# Side-chain swaps in a minibinder against a ParE-like toxin

A binder at this site on a bacterial ParE-like toxin domain-containing protein faced a mixed chemical problem. Nonpolar side chains lay among charged groups and exposed backbone, so covering the former risked stripping water from the latter.

Target sequence: MKIRRSASFFKDYKNLPAQIQIRADKQLLSLVENPKHPSLRIKKLRGTDIFEIRVTQGYRLTFKIEKEFLILRRIGTHDLLKQEGRR

Starting 70-residue minibinder: MTAEEILNFFYKLADSGNFDVSDLADMFENVMEKLIKEAEKAGDKERLKELKTVFKKLYKKFKSLLKEQQ

Here is the predicted structure of the unmutated complex.
């Protein structure tokens, strides 16, 4: 499986504290190596094809799967990402 | 995380083969620039040296990987 990022994801990523960026990158490596790892807390957002994983207690990352690609969509605080599942 | 732990982590991401090399390069550069600025503001000369060394190593790694795509 190949991982790609959206322009929105990188804009979100650049605005994060470095400590959160590193934790996000660690979770991305875990997603690749063991997608069932319990720290990921992966879930599908209700009514969508968007998945969410935990980065820290307050930060989340979303993605979707298109064919053989995992497309990173957004990363940010839990509250900021709530609206992604509604659109 | 220590500078060496950061280096090894980005090596793992790059060597996994799952990520676009150009995307990873943009990500590591952004992270390392922030960490270096933080060390400068804190006056932490030892950490600043370690981070600059890691940045150079990662830069060489990613430059080499990008050449392999040609």

All structures and binding effects were predicted by a model, and experiments might show otherwise. Swaps were made in the binder, and each design was built on and compared with the incumbent, the best design so far.

## Leu13Thr + Asp23Lys + Asn30Tyr + Lys34Asn

Binder Leu13 touched target Leu29, and Asp23 formed a salt bridge with target Arg5. Asn30 contacted target Lys14 and Gln21, while Lys34 hydrogen-bonded to the target backbone at Lys14 and Leu16. Replacing all four was expected to reduce affinity greatly, and no reliable pose emerged. Repulsion between Lys23 and target Arg5 may have contributed.

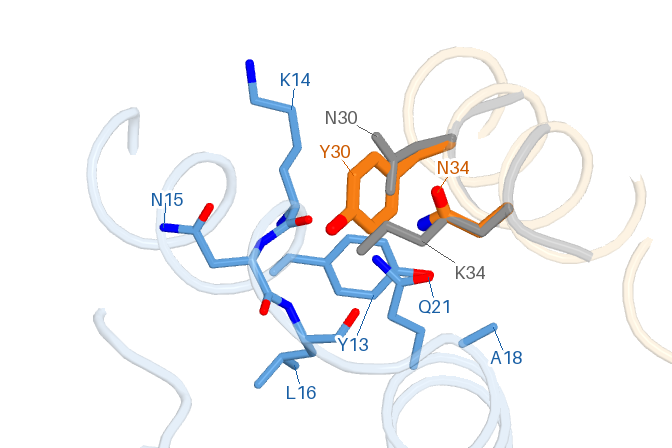
Asn30Tyr + Lys34Asn overlaid on the earlier pose (old side chains gray, new orange), with target Lys14, Leu16 and Gln21 in blue. These views use one predicted model apiece and draw its polar contacts as dashes; the discussion ignores those that don't recur across predictions.

## Val31Thr

Threonine replaced a valine in the binder's second helix that rested against target Tyr13, Gln21 and Ile22. Affinity was expected to stay about the same, and the incumbent remained. Thr31 still touched Ile22 and hydrogen-bonded to the other two, perhaps just repaying the cost of removing water from its hydroxyl.

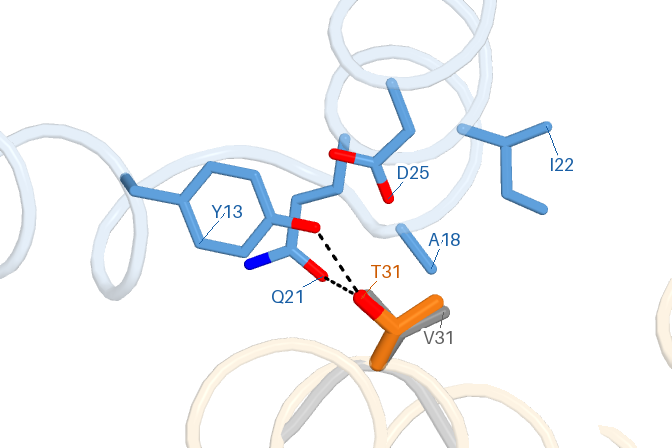
Val31Thr with target Tyr13, Gln21 and Ile22.

## Phe9Lys + Asp15Asn + Met27Phe + Asn30Asp

Binder Phe9 lay across target Asp25, Lys26 and Leu29, Met27 met target Phe10 and Tyr13, and Asn30 met target Lys14 and Gln21. Asp15 had no steady partner. The design was expected to reduce affinity sharply and could not be placed with confidence. Crowding by Phe27 was one possible cause.

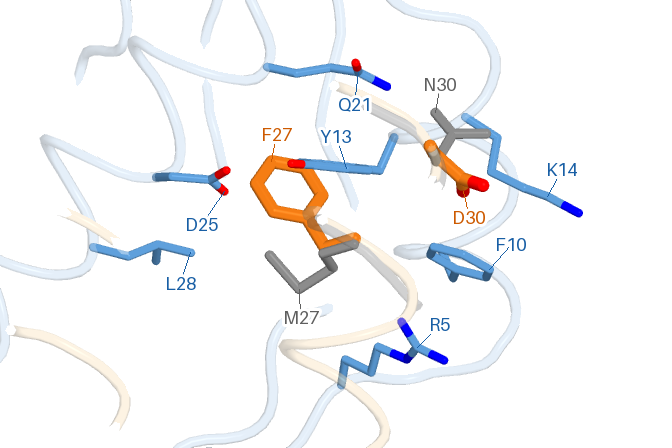
Met27Phe + Asn30Asp on the earlier pose, with target Phe10, Tyr13 and Gln21.

## Phe9Val + Asn18Glu + Phe19Lys + Asp26Tyr

Besides shrinking Phe9, this design altered the binder's loop, where Asn18 hydrogen-bonded to the target backbone and Phe19 nestled against target Ile3, Leu28 and Val32. It also replaced Asp26, a salt-bridge partner of target Arg5. A large reduction in affinity was expected, with no dependable pose. Placing lysine in a nonpolar patch and losing a charge pair were plausible penalties.

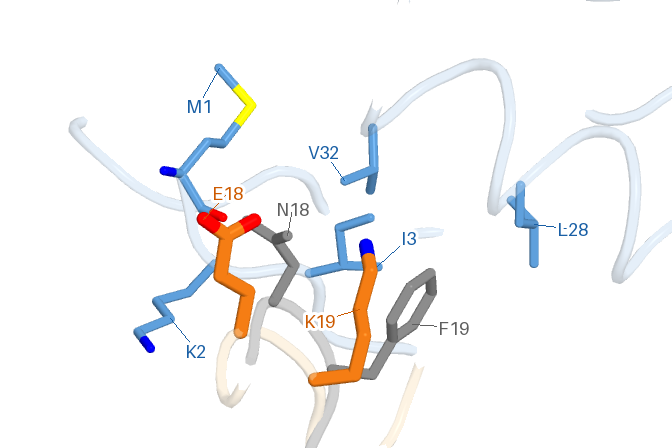
Asn18Glu + Phe19Lys on the earlier pose, with target Ile3, Leu28 and Val32.

## Phe9Tyr + Leu13Ser + Asp23Asn + Leu35His

Binder Phe9 and Leu13 shared target Leu29, Asp23 paired with target Arg5, and Leu35 touched target Ala18. These swaps were expected to reduce affinity greatly, and the binding geometry was uncertain. Making nonpolar contacts more polar while neutralizing an acid may have weakened several regions at once.

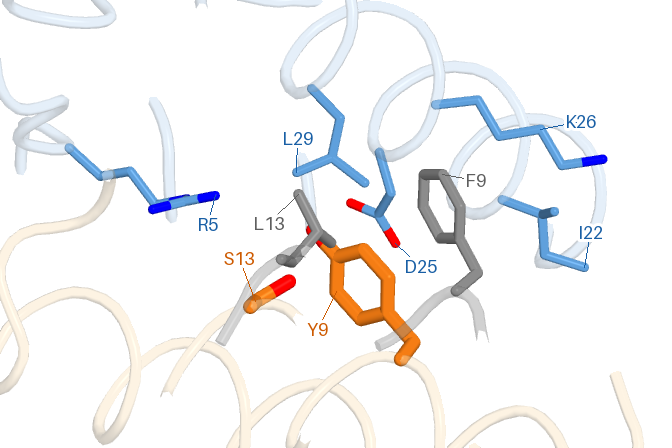
Phe9Tyr + Leu13Ser with target Asp25, Lys26 and Leu29.

## Lys12Arg

Arginine replaced a first-helix lysine that leaned on target Leu29. Expected affinity was essentially unchanged, so the swap was not kept. Arg12 retained that contact and added a salt bridge to target Glu33, which may have gained little in competition with water.

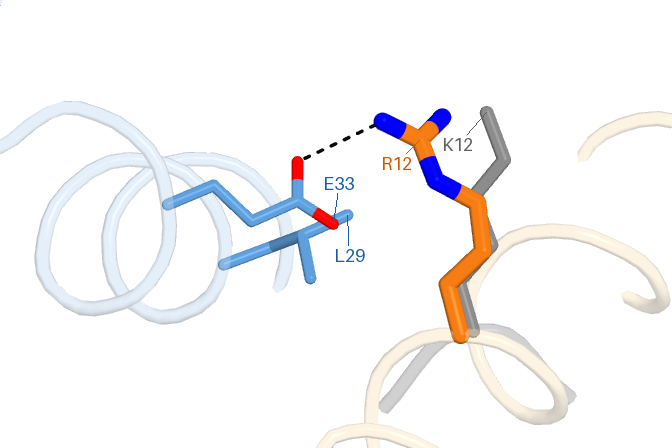
Lys12Arg with target Leu29 and Glu33.

## Phe9Val + Lys12Gly + Asn18Ser + Asp23Arg

Binder Phe9 and Lys12 both touched target Leu29, Asn18 bonded to the backbone of target Met1 and Ile3, and Asp23 paired with target Arg5. The combination was expected to reduce affinity severely and gave no trustworthy complex. Charge reversal beside target Arg5 and a helix-weakening glycine were both possible causes.

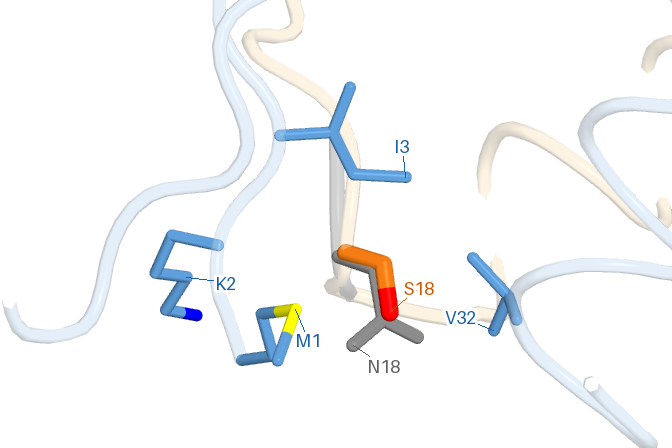
Asn18Ser on the earlier pose, with target Met1, Ile3 and Val32.

## Phe9Lys + Leu13Met + Asn18Ala + Asn30Val

Binder Phe9 covered target Asp25, Lys26 and Leu29, with Leu13 also touching the last. The side chain of Asn18 hydrogen-bonded to the backbone of target Met1, and Asn30 to target Gln21. This design was expected to enhance affinity and became the incumbent.

Lys9 formed a salt bridge with target Asp25, and Met13 spanned target Asp25 and Leu29. Binder Ala18 kept the backbone bond to target Ile3 and the contact with target Val32, while Val30 rested on target Phe10 and Lys14. The new interactions apparently outweighed the lost asparagine hydrogen bonds and some lost packing by binder Met27 and Val31, although no single swap could be credited.

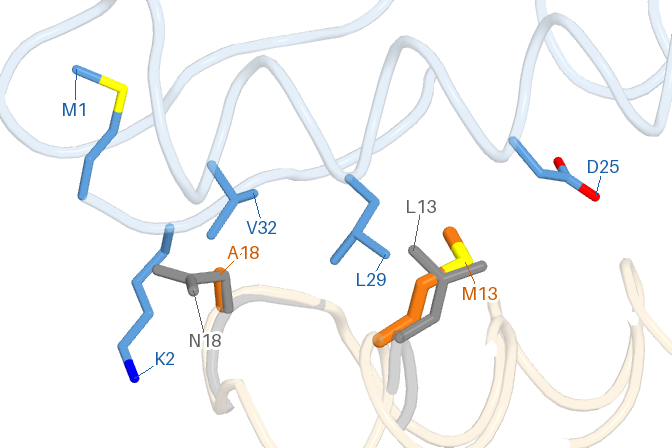
Leu13Met + Asn18Ala with target Met1, Asp25, Leu29 and Val32.

## Asp23Trp

Tryptophan replaced an acid paired with target Arg5. This swap alone was expected to reduce affinity greatly. Trp23 touched target Ile3, Arg5 and Leu72, but the salt bridge was gone and binder Val30 lost target Phe10. Added nonpolar contact seemed a poor substitute for the charge pair.

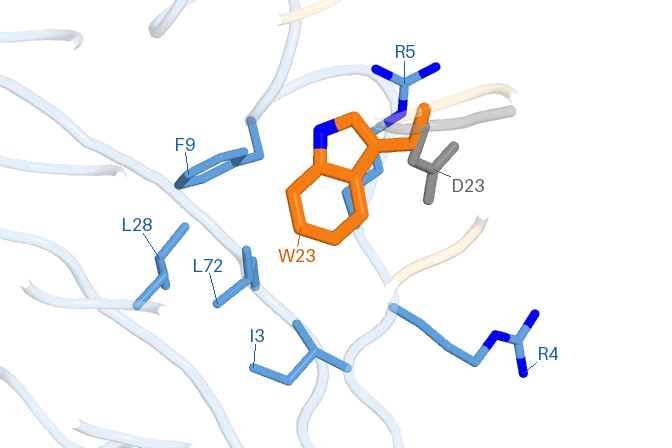
Asp23Trp with target Ile3, Arg5 and Leu72.

## Phe19Ile + Asp23Leu + Asp26Asn + Lys34Glu

Binder Phe19 occupied the patch around target Leu28, both aspartates paired with target Arg5, and Lys34 bonded to the target backbone. A steep reduction in affinity was expected, and no pose was reliable. Likely liabilities included losing both acids and introducing glutamate, which cannot ordinarily donate hydrogen bonds to backbone carbonyls.

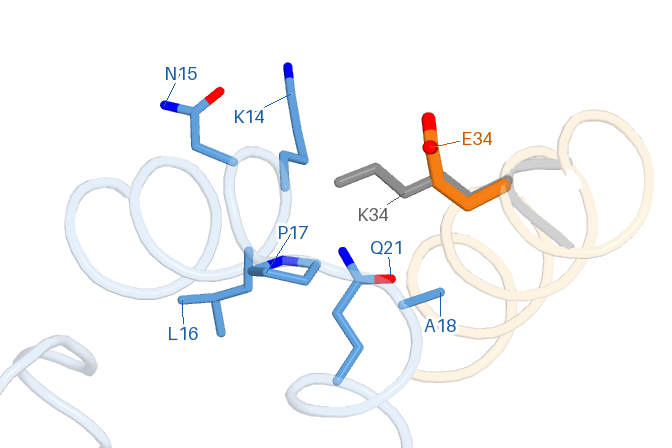
Lys34Glu on the earlier pose, with target Lys14, Leu16 and Ala18.

## Lys12Leu

Leucine replaced the lysine beside target Leu29. No appreciable change in affinity was expected, and the incumbent stayed. Leu12 made the same contact, as arginine had, suggesting that charge mattered little here.

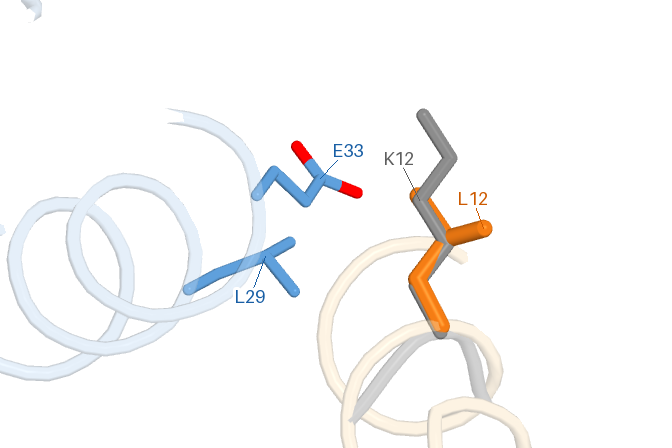
Lys12Leu with target Leu29 and Glu33.

## Lys34Arg

Binder Lys34 hydrogen-bonded to the backbone of target Lys14 and Leu16 and touched target Ala18 and Gln21. Exchanging it for arginine was expected to reduce affinity. Arg34 preserved the backbone bonds but lost the Gln21 contact, so its broader charged group may have fitted less well.

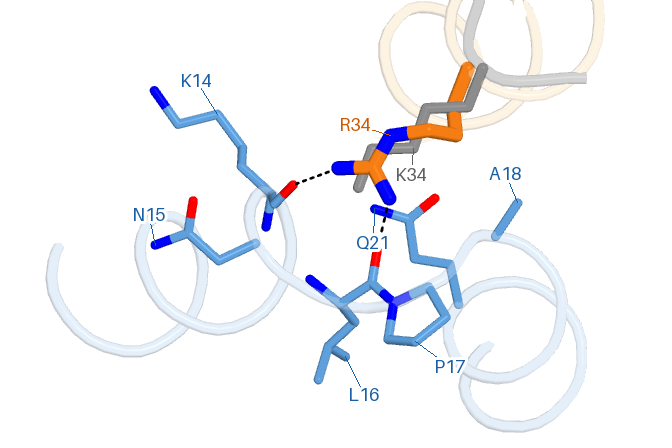
Lys34Arg with target Lys14, Leu16, Ala18 and Gln21.

## Met1Val + Ser16Pro + Gly17Ser + Glu38Asp

Binder Met1 touched target Ile22, and the Gly17 backbone hydrogen-bonded to target Lys2. Ser16 and Glu38 only grazed target Val32 and Ala18, respectively. The design was expected to reduce affinity greatly, with no well-defined placement. Adding proline and removing glycine may have distorted the turn into the binder's loop.

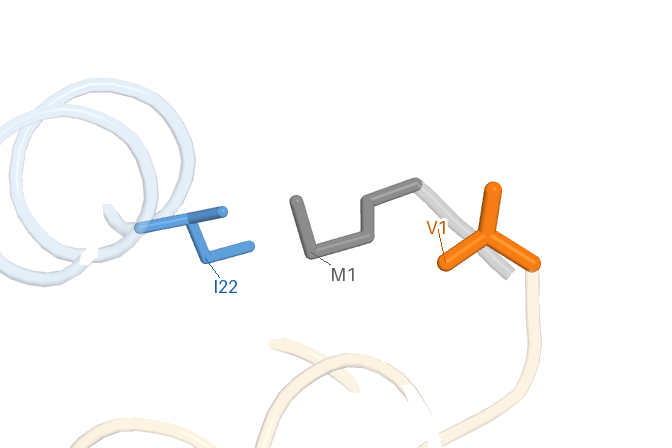
Met1Val on the earlier pose, with target Ile22.

## Ala18Leu

Leucine replaced the loop alanine that touched target Val32 and shared a backbone bond with target Ile3. A large reduction in affinity was expected, and the model found no convincing pose. Since asparagine and alanine had both been accommodated, leucine's nonpolar bulk may have disturbed the backbone pairing.

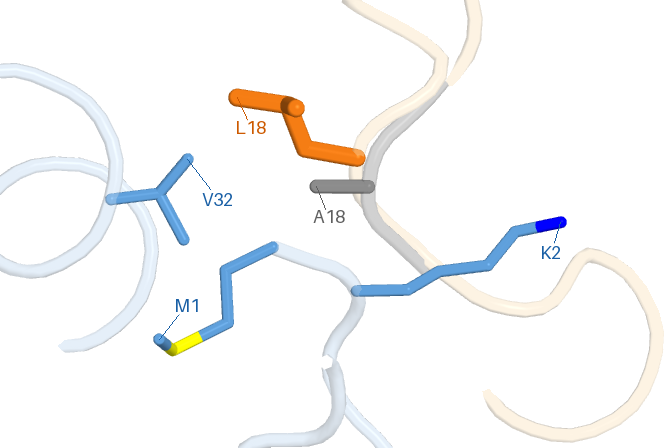
Ala18Leu with target Met1, Lys2 and Val32.

## Lys9Glu

Binder Lys9 paired with target Asp25 and lay against target Lys26. Reversing its charge was expected to reduce affinity sharply. Glu9 kept only the Lys26 contact, and binder Gly17 lost its bond to target Lys2, although binder Phe19 and Val30 gained packing. Repulsion from target Asp25 was the likely cause.

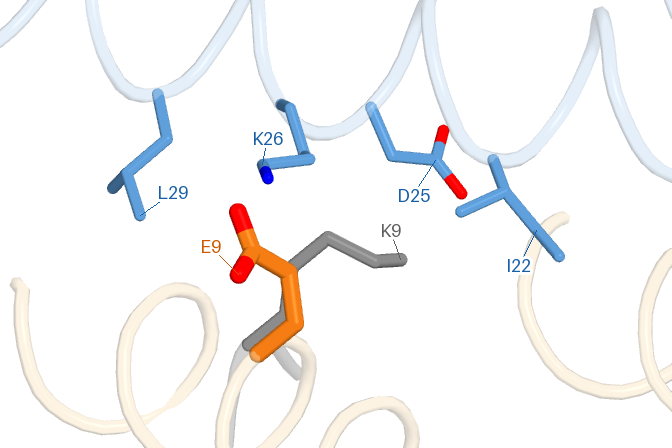
Lys9Glu with target Asp25, Lys26 and Leu29.

## Lys9Leu

Leucine replaced the same lysine, the salt-bridge partner of target Asp25. The swap was expected to enhance affinity and was carried forward. Leu9 covered target Asp25, Lys26 and Leu29, while binder Ile6 and Val31 regained target Ile22. Nonpolar packing along this target helix appeared to be worth more than the salt bridge.

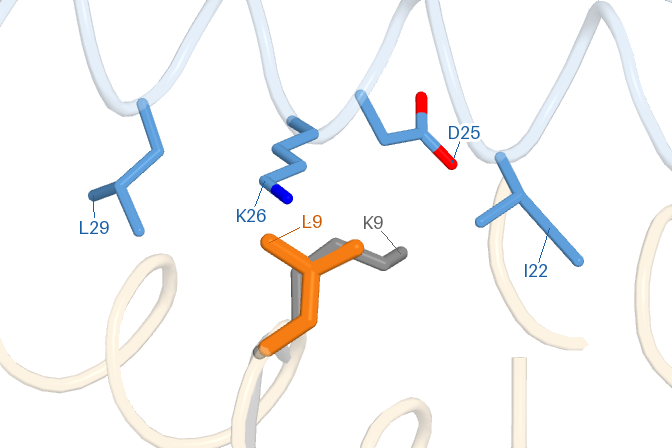
Lys9Leu with target Ile22, Asp25, Lys26 and Leu29.

## Met1Gly + Phe19Asn + Asp23Asn + Asp26Thr

Binder Met1 touched target Ile22, Phe19 met target Ile3, Leu28 and Val32, and the aspartates held target Arg5. Together the swaps were expected to reduce affinity severely, leaving the pose unresolved. Losing the aromatic ring and both acids probably removed important anchors.

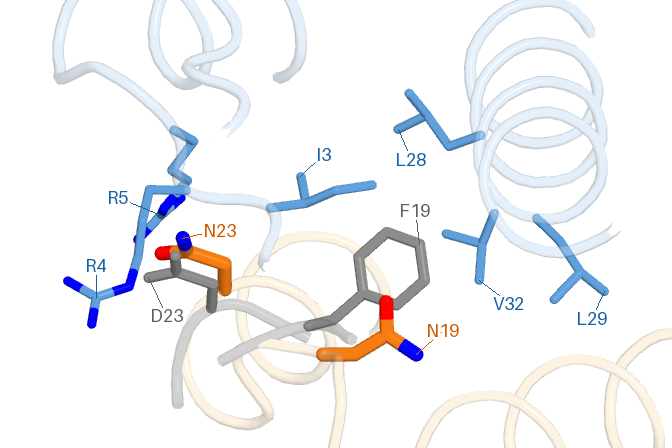
Phe19Asn + Asp23Asn on the earlier pose, with target Ile3, Arg5 and Leu28.

## Val31Thr

In the Leu9 incumbent, binder Val31 again contacted target Tyr13, Gln21 and Ile22. Threonine was expected to leave affinity about level and was not adopted. It hydrogen-bonded to target Tyr13 and Gln21 while touching Ile22, again suggesting an even trade between similarly shaped side chains.

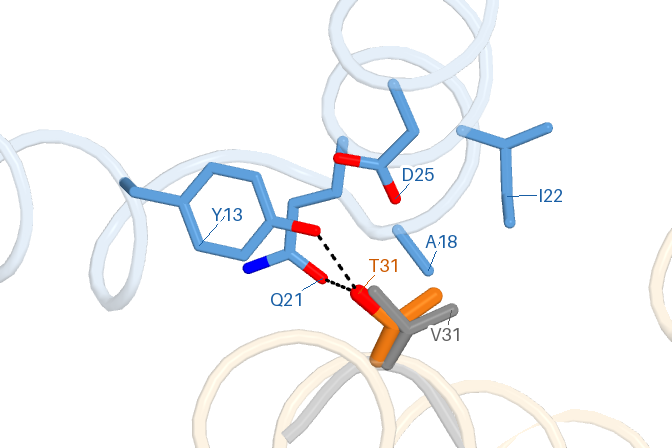
Val31Thr with target Tyr13, Gln21 and Ile22.

## Met13Lys + Asp23Trp + Lys34Ser + Leu35Asp

Binder Met13 spanned target Asp25 and Leu29, Asp23 paired with target Arg5, Lys34 bonded to the target backbone, and Leu35 covered target Ala18 and Ile22. The design was expected to reduce affinity greatly.

Lys13 gained a salt bridge to target Asp25, and Ser34 traded the backbone bonds for one to target Gln21. Trp23 merely rested on target Arg5, Asp35 hardly reached its neighbors, and Leu9 lost target Leu29. Asp23Trp, already unfavorable alone, probably contributed.

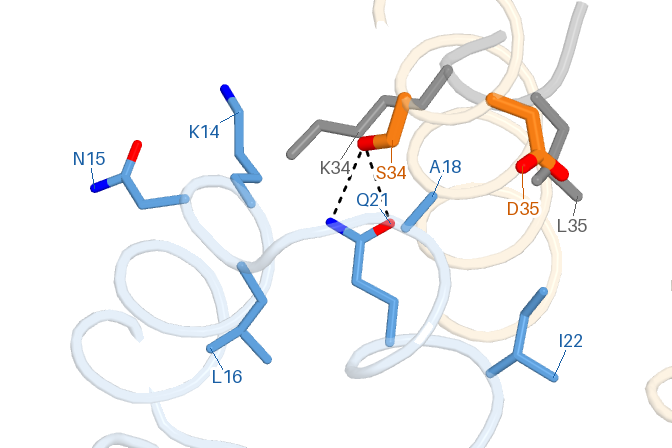
Lys34Ser + Leu35Asp with target Ala18, Gln21 and Ile22.

## Phe9Leu + Leu13Met + Asn18Ala + Asn30Val: the final design

The best design carried these four net swaps. It had a confidently modelled interface and was expected to enhance affinity greatly over the start.

Final sequence: MTAEEILNLFYKMADSGAFDVSDLADMFEVVMEKLIKEAEKAGDKERLKELKTVFKKLYKKFKSLLKEQQ

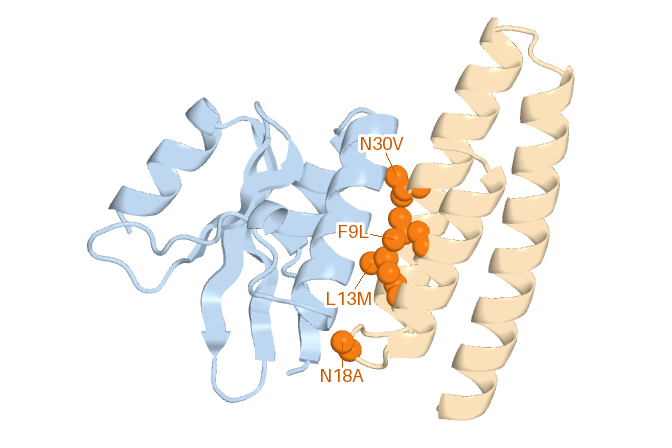
The final complex, with the target pale blue, the binder pale orange and side chains that differ from the start as orange spheres.

Along the binder's first helix, the predictions favored nonpolar cover for target Asp25, Lys26 and Leu29. Position 9 gave the clearest preference, leucine over lysine over glutamate. In the loop, they favored a small residue at 18, pairing its backbone with target Ile3, beside Gly17 and an aromatic Phe19 against target Ile3, Leu28 and Val32.

Along the second helix, they favored acids at 23 and 26 facing target Arg5, nonpolar side chains at 27, 30 and 35, and lysine at 34 for the target backbone. Support for binder Met13, Gly17, Phe19, Asp26, Met27, Val30 and Leu35 came only from contacts and combined swaps.

Binder positions 12 and 31 tolerated the single swaps tried, but extra polar bonds there brought no predicted gain. The predictions argued against an acid at 9, leucine's bulk at 18, trading the acid at 23 for an aromatic ring and, less strongly, arginine at 34.